# Binder edits against Immunity protein 50

The target is Immunity protein 50 of a polymorphic toxin system from an unclassified Acidovorax.

Target sequence: MQASNFLLQSGIYLVAGNAQLDLHNDYDFVSVEFNVAVQAVDLRWQRSSSTRVSKDLPLCVSLKFEDVTHFEAIPGDPSFPKSESLCLSSFGYCTNDEWGKSQFWVEKEPEQDWGWSFQFQSKQEFRIRGAKAKVEFKH

Starting minibinder: GRLEQLREAIKVAKELGDDEYTEFFQRMEKKMIENPGDPEVDAEWDSILILFNDYLYRKYGDIKVN

The two are predicted to dock like this:
Amino acid sequence: MQASNFLLQSGIYLVAGNAQLDLHNDYDFVSVEFNVAVQAVDLRWQRSSSTRVSKDLPLCVSLKFEDVTHFEAIPGDPSFPKSESLCLSSFGYCTNDEWGKSQFWVEKEPEQDWGWSFQFQSKQEFRIRGAKAKVEFKH
Amino acid sequence: GRLEQLREAIKVAKELGDDEYTEFFQRMEKKMIENPGDPEVDAEWDSILILFNDYLYRKYGDIKVN
Repeated sequence: MQASNFLLQSGIYLVAGNAQLDLHNDYDFVSVEFNVAVQAVDLRWQRSSSTRVSKDLPLCVSLKFEDVTHFEAIPGDPSFPKSESLCLSSFGYCTNDEWGKSQFWVEKEPEQDWGWSFQFQSKQEFRIRGAKAKVEFKH
Repeated sequence: GRLEQLREAIKVAKELGDDEYTEFFQRMEKKMIENPGDPEVDAEWDSILILFNDYLYRKYGDIKVN
């Protein structure tokens, strides 16, 4: 799956243009949306309100997946605080046979049939495969 | 020891008004009291403390439980 306008770095950073965004420490996950009619998935984060986090960072980050052929939502451990489902632990590329085992990063472009895994502190996970991924910011 | 750490974490969670972490830790306290010296329970607590200190850093920047 091709990322059209961003790079993944170190499993927590999203790099696009001049922005390097720490999705683990500086952002809180808001929502996942699957639009069946257009086969699209939208993941949304909002900048943390913590005084530690710079207000120069984008207020909202959306990762948008198009022509989705696989979407899986695995709930977190219900014994954990629900707030930990808002904390992305890491994300990265996965091959077809590695769903739920591990995720990894590659310095080169991912293979066309690789997917994405998003793992949260609560053990919540999303697994997504499609044709393209793009990022959009809102300031 | 570990029970002292856990009781400090409960105090911190209560002071922050975090009801979900407070309840989570109270369940863990009961498990630790009922299973004294159990290495699996101790390892579970060690992992939970790491999770909480990460949460405290993300929210406040410089608070942690030792």

Every structure and outcome here is a computed prediction, not a laboratory measurement.

## R58N and Y60N

Q: Is the R58N, Y60N variant predicted to hold the target as well as the starting design, the first baseline?

A: No, far less well, with no reliable pose. The binder's Arg58, in helix 3, packs against target His24, Asn25 and Cys87, hydrogen-bonds through the backbone to Arg52, and forms a salt bridge with Glu84. Short, neutral asparagine probably cannot replace it, though loop residue Tyr60, which has no steady contact, changes too.

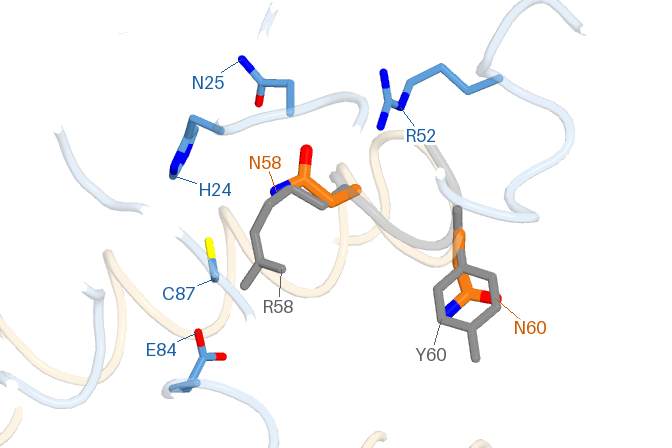
R58N and Y60N overlaid on the baseline pose near target His24, Asn25, Arg52, Glu84 and Cys87, with old side chains gray, new ones orange and target residues blue. Throughout, dashed lines are the polar contacts of just the one model drawn; only those that persist from model to model count as bonds in the text.

## E20S and Y60N

Q: Would predicted binding be better or worse after E20S and Y60N?

A: Worse. Glu20, in binder helix 2, lies against target Pro81 and Lys82 and hydrogen-bonds to the Lys82 backbone. Serine reaches only Pro81. Position 60 stays off the target, so losing Lys82 is the likelier cause.

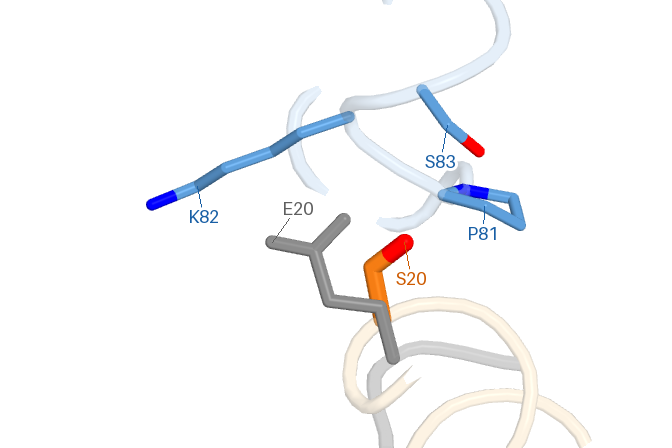
E20S beside target Pro81, Lys82 and Ser83.

## Y21I and Y57N

Q: Are Y21I and Y57N expected to reinforce the interaction?

A: No, they likely undermine it severely, leaving no credible pose. Binder Tyr21, in helix 2, rests on target Pro81 and Glu84 and hydrogen-bonds to Glu84. Binder Tyr57, in helix 3, rests on target Arg52, with a backbone hydrogen bond. Either ring's loss could matter.

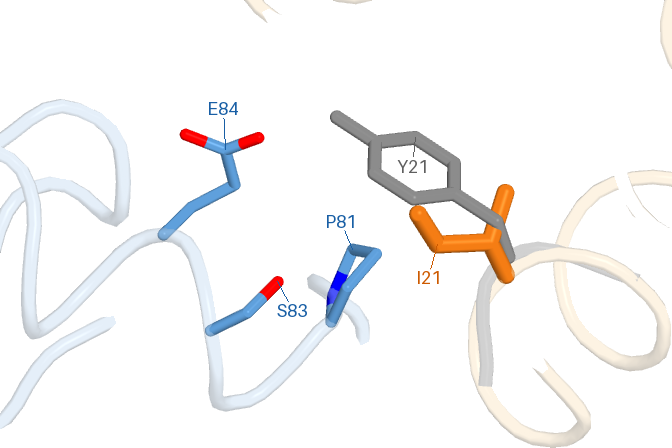
Y21I overlaid on the baseline pose near target Pro81, Ser83 and Glu84.

## F24Q and L51I

Q: Does the F24Q, L51I variant keep its predicted hold?

A: No, it fares far worse, and its placement is uncertain. Binder Phe24, in helix 2, covers target Ser79, Phe80 and Pro81, while Leu51, in helix 3, meets target Phe80, Glu84 and Gln121. Polar glutamine and beta-branched isoleucine may each spoil this packing.

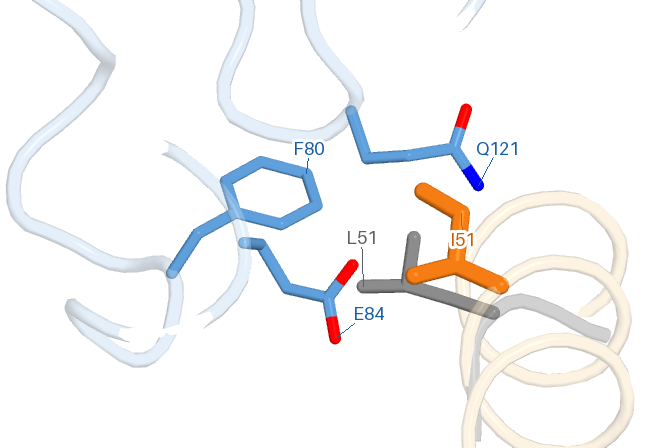
L51I beside target Phe80, Glu84 and Gln121.

## Y57V and D62N

Q: Would modelled binding improve or decline after Y57V and D62N?

A: It declines sharply, with no dependable pose. Valine lacks the broad face that binder Tyr57 offers target Arg52. That loss is the likelier cause, since binder loop residue Asp62 has no steady contact, but neither edit is isolated.

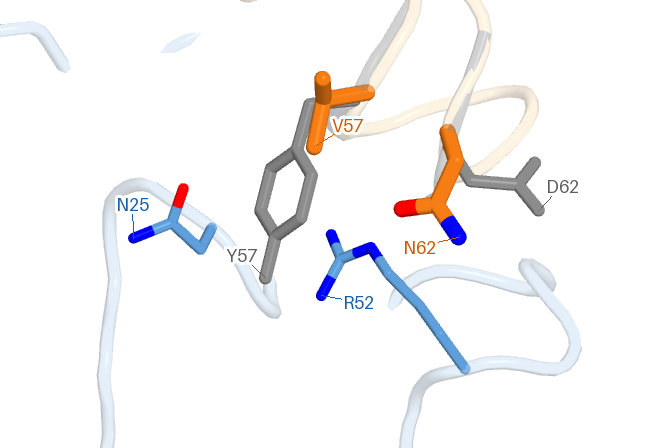
Y57V and D62N with target Asn25 and Arg52.

## Y21V

Q: Is Y21V likely to strengthen the predicted interaction?

A: No, it greatly weakens it, and no convincing pose remains. This lone edit shows that binder Tyr21 matters. Valine offers neither a ring for target Pro81 nor a hydroxyl for Glu84.

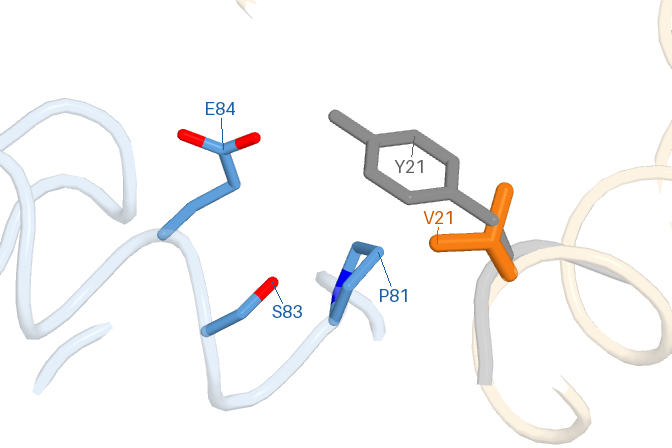
Y21V overlaid on the baseline pose near target Pro81, Ser83 and Glu84.

## E20D

Q: Is the E20D variant expected to hold on as well as before?

A: Yes, even better, and it becomes the baseline. Binder Asp20 keeps the negative charge and the packing on target Pro81 and Lys82. The hydrogen bond to the Lys82 backbone is absent in this model, so the contacts do not explain the gain.

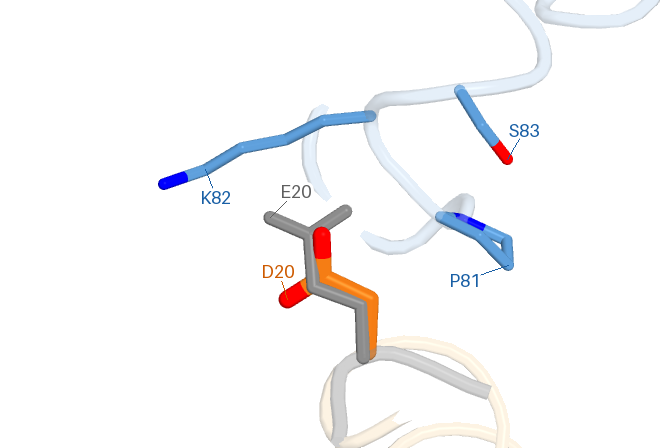
E20D beside target Pro81, Lys82 and Ser83.

## Y21R and Y55T

Q: Would predicted binding be better or worse after Y21R and Y55T?

A: Far worse, with no trustworthy pose. Arginine could in principle pair with target Glu84, but it lacks binder Tyr21's ring for Pro81. Binder Tyr55, in helix 3, only grazes target Ser83 and Glu84, and its share is unknown.

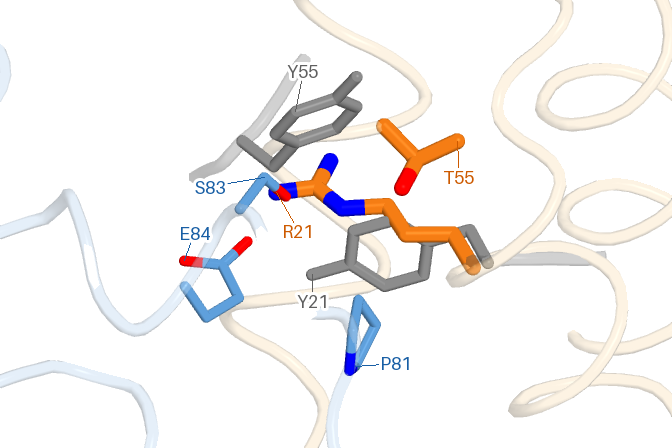
Y21R and Y55T overlaid on the baseline pose near target Pro81, Ser83 and Glu84.

## Y21H and R58D

Q: Are Y21H and R58D predicted to reinforce the interaction?

A: No, they badly undermine it, leaving the pose unresolved. Both original binder residues engage target Glu84. Histidine is shorter than tyrosine, and aspartate swaps Arg58's positive charge for one that may repel Glu84.

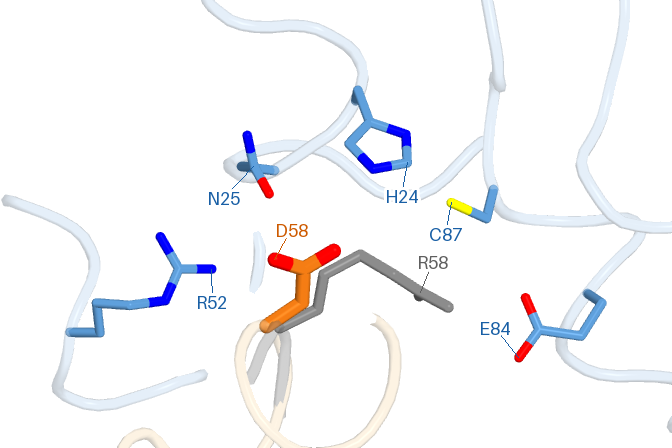
R58D overlaid on the baseline pose near target His24, Asn25, Arg52, Glu84 and Cys87.

## F24L

Q: Does the F24L variant hold on as well in the prediction?

A: No, less well. Binder Leu24 keeps target Pro81 but loses Ser79 and Phe80. Being hydrophobic is apparently not enough, and the patch seems to need phenylalanine's breadth.

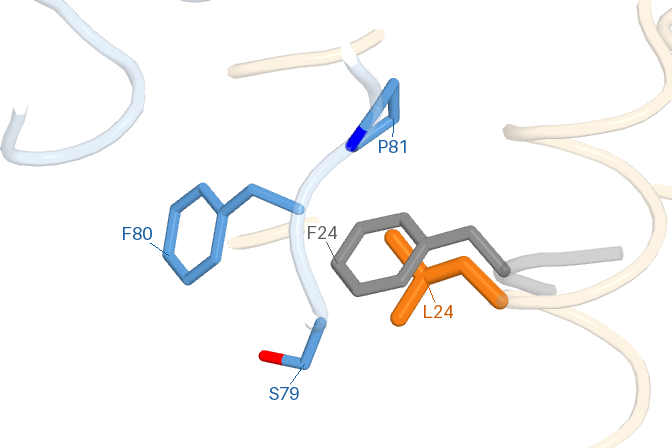
F24L beside target Ser79, Phe80 and Pro81.

## R58W

Q: Would computed binding rise or fall after R58W?

A: It falls steeply, and no reliable pose emerges. Tryptophan is large but rigid and uncharged, so it cannot reproduce binder Arg58's salt bridge with target Glu84 and may fit poorly by His24 and Asn25.

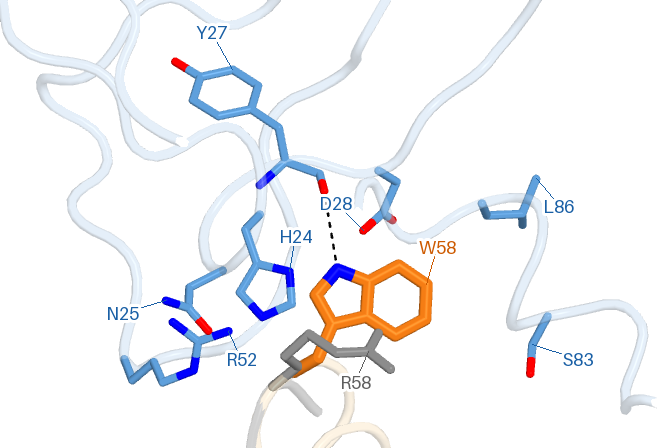
R58W among target residues including His24, Asn25, Asp28 and Arg52.

## D20G and R58K

Q: Are D20G and R58K expected to strengthen the interaction?

A: No, they likely weaken it greatly. Binder Gly20 loses target Lys82 and only brushes Pro81. Binder Lys58 retains target Asn25, Cys87 and the backbone bond to Arg52, but leaves His24 and forms its salt bridge with Asp28 instead of Glu84. Either edit may be responsible.

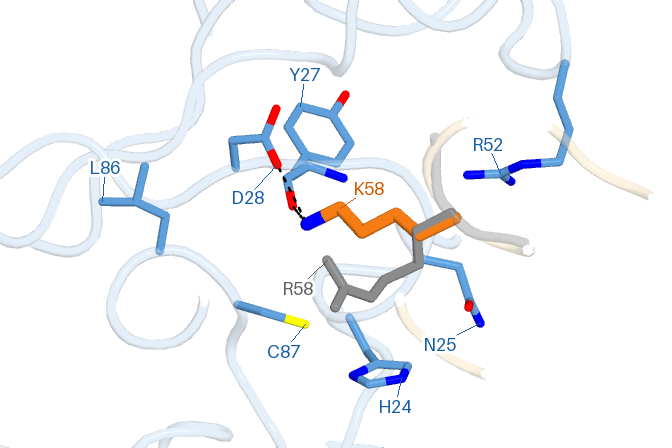
R58K among target residues including His24, Asn25, Asp28, Arg52 and Cys87.

## Y21M

Q: Is the Y21M variant predicted to keep its grip?

A: No, it does far worse and has no settled pose. Methionine is longer than valine, yet likewise lacks binder Tyr21's flat ring and hydroxyl. Hydrophobic reach alone seems insufficient at target Pro81 and Glu84.

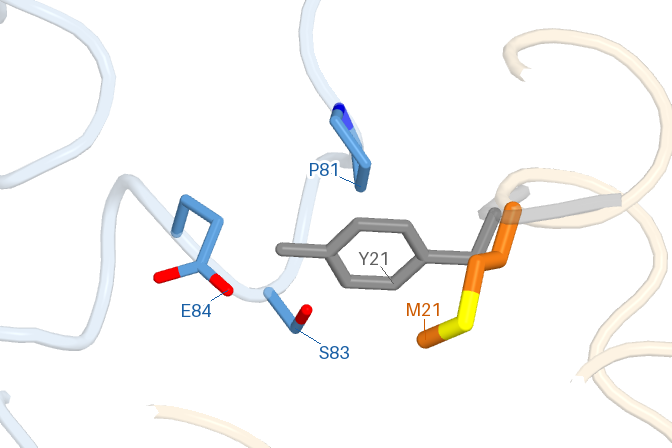
Y21M overlaid on the baseline pose near target Pro81, Ser83 and Glu84.

## D18N and K59Y

Q: Would predicted binding be better or worse after D18N and K59Y?

A: Better, and both edits enter the baseline. Binder Lys59, in helix 3, has a salt bridge to target Asp28 and a backbone bond to Ser50. Tyr59 instead packs on Asp28 and hydrogen-bonds to it, while binder Arg58 takes up a backbone bond to Ser50 and leaves His24. The tyrosine plausibly helps, though an indirect effect of binder loop position 18, which stays off the target, is possible.

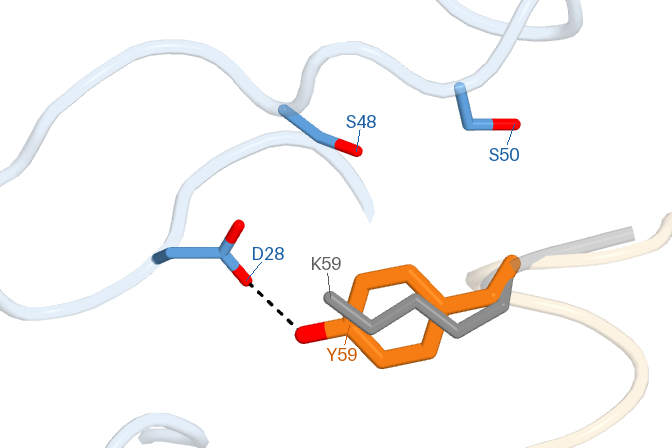
K59Y beside target Asp28, Ser48 and Ser50.

## F25L and G61P

Q: Are F25L and G61P likely to reinforce the modelled interaction?

A: Yes, and this variant becomes the baseline. Binder Pro61 packs on target Arg52, where glycine has no steady contact, and binder Tyr57 gains packing on target Asn25. Proline may also stiffen its loop. Position 25, in binder helix 2, stays off the target but could contribute through the fold.

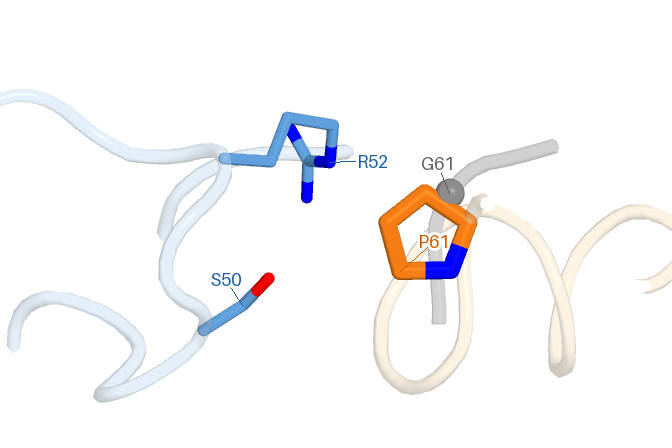
G61P beside target Ser50 and Arg52.

## Y21W and Y59N

Q: Is the Y21W, Y59N variant expected to hold on as well as the baseline?

A: No, less well. Binder Trp21 still packs on target Pro81 and Glu84, suggesting that a large ring can preserve the pose, but the hydrogen bond goes. Binder Asn59 loses target Asp28, which pairs with Arg58 instead. The binder's Leu51, Tyr57 and Pro61 also leave target Glu84, Asn25 and Arg52, respectively. The edits' effects cannot be separated.

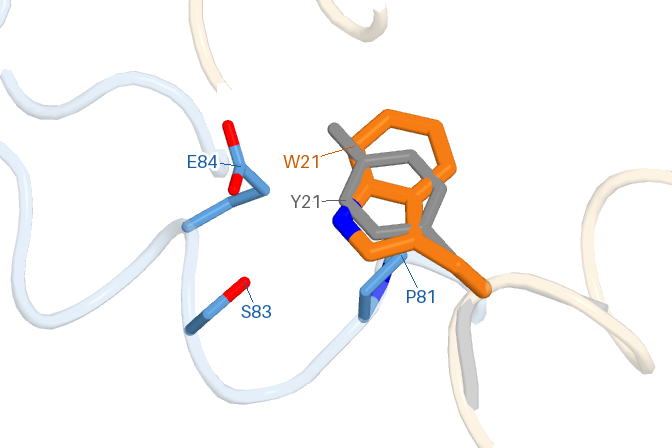
Y21W beside target Pro81, Ser83 and Glu84.

## Y59W

Q: Would predicted binding improve or decline after Y59W?

A: It declines. Binder Trp59 only skims target Asp28, without tyrosine's hydrogen bond. Binder Arg58 loses its backbone bond to target Ser50, and Pro61 leaves target Arg52. The site seems to favor tyrosine's shape and hydroxyl over extra bulk.

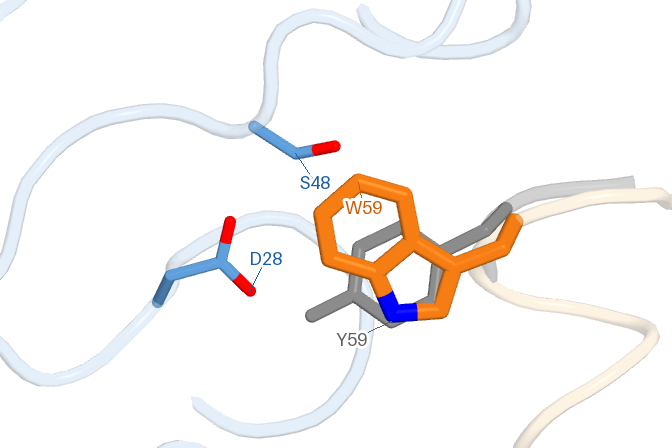
Y59W beside target Asp28 and Ser48.

## D20Y and Y57F

Q: Are D20Y and Y57F expected to reinforce the interaction?

A: No, they likely undermine it severely, with no credible pose. Tyrosine replaces compact binder Asp20, which in the current baseline packs on target Pro81 and Lys82 and hydrogen-bonds to the Lys82 backbone. Phenylalanine removes binder Tyr57's hydroxyl near target Asn25 and Arg52. Either could matter.

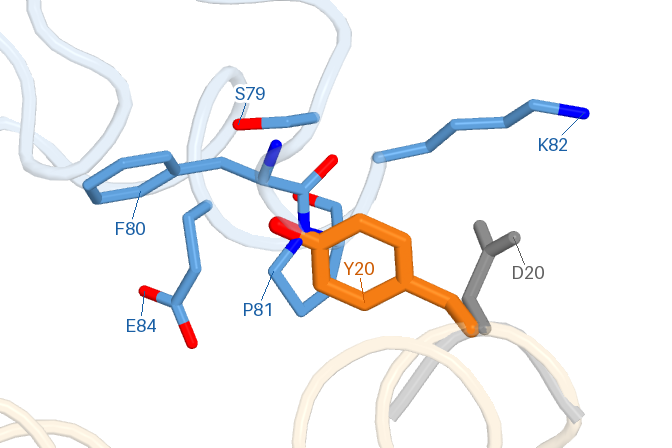
D20Y overlaid on the baseline pose near target Ser79, Phe80, Pro81, Lys82 and Glu84.

## What the target wants

The best design carries D18N, E20D, F25L, K59Y and G61P. It has a confidently modelled interface and is predicted to bind far better than the start.

Final sequence: GRLEQLREAIKVAKELGNDDYTEFLQRMEKKMIENPGDPEVDAEWDSILILFNDYLYRYYPDIKVN

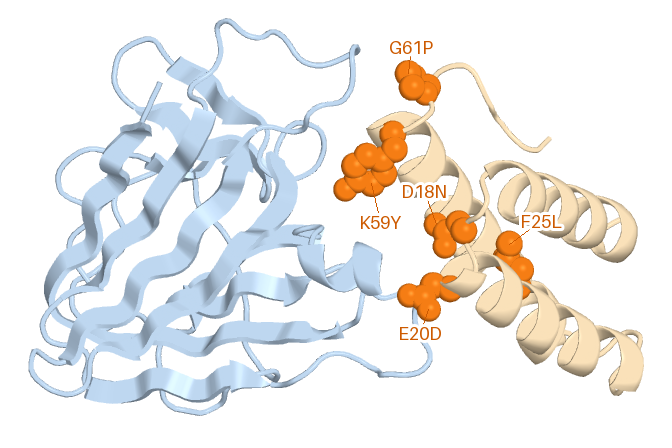
The final complex, with the target pale blue, the binder pale orange and side chains that differ from the start as orange spheres.

On binder helix 2, the predictions favor a short acidic residue at 20 beside target Lys82, tyrosine at 21 for Pro81 and Glu84, and phenylalanine at 24 across Ser79 to Pro81. Binder Arg27 hydrogen-bonds to the target's Ser79 backbone but is never varied.

On helix 3 and the following loop, they favor arginine at 58 for target Glu84, tyrosine at 59 for Asp28, and probably proline at 61 against Arg52. Binder Leu51 on target Phe80 and binder Tyr57 on Arg52 look worth keeping, though each is changed only alongside another edit. Binder Asp54, which hydrogen-bonds to target His24, is untested.

The predictions argue against non-aromatic side chains at binder positions 21 and 24, tryptophan at 58 or 59, and, less directly, any other replacement tried for Arg58.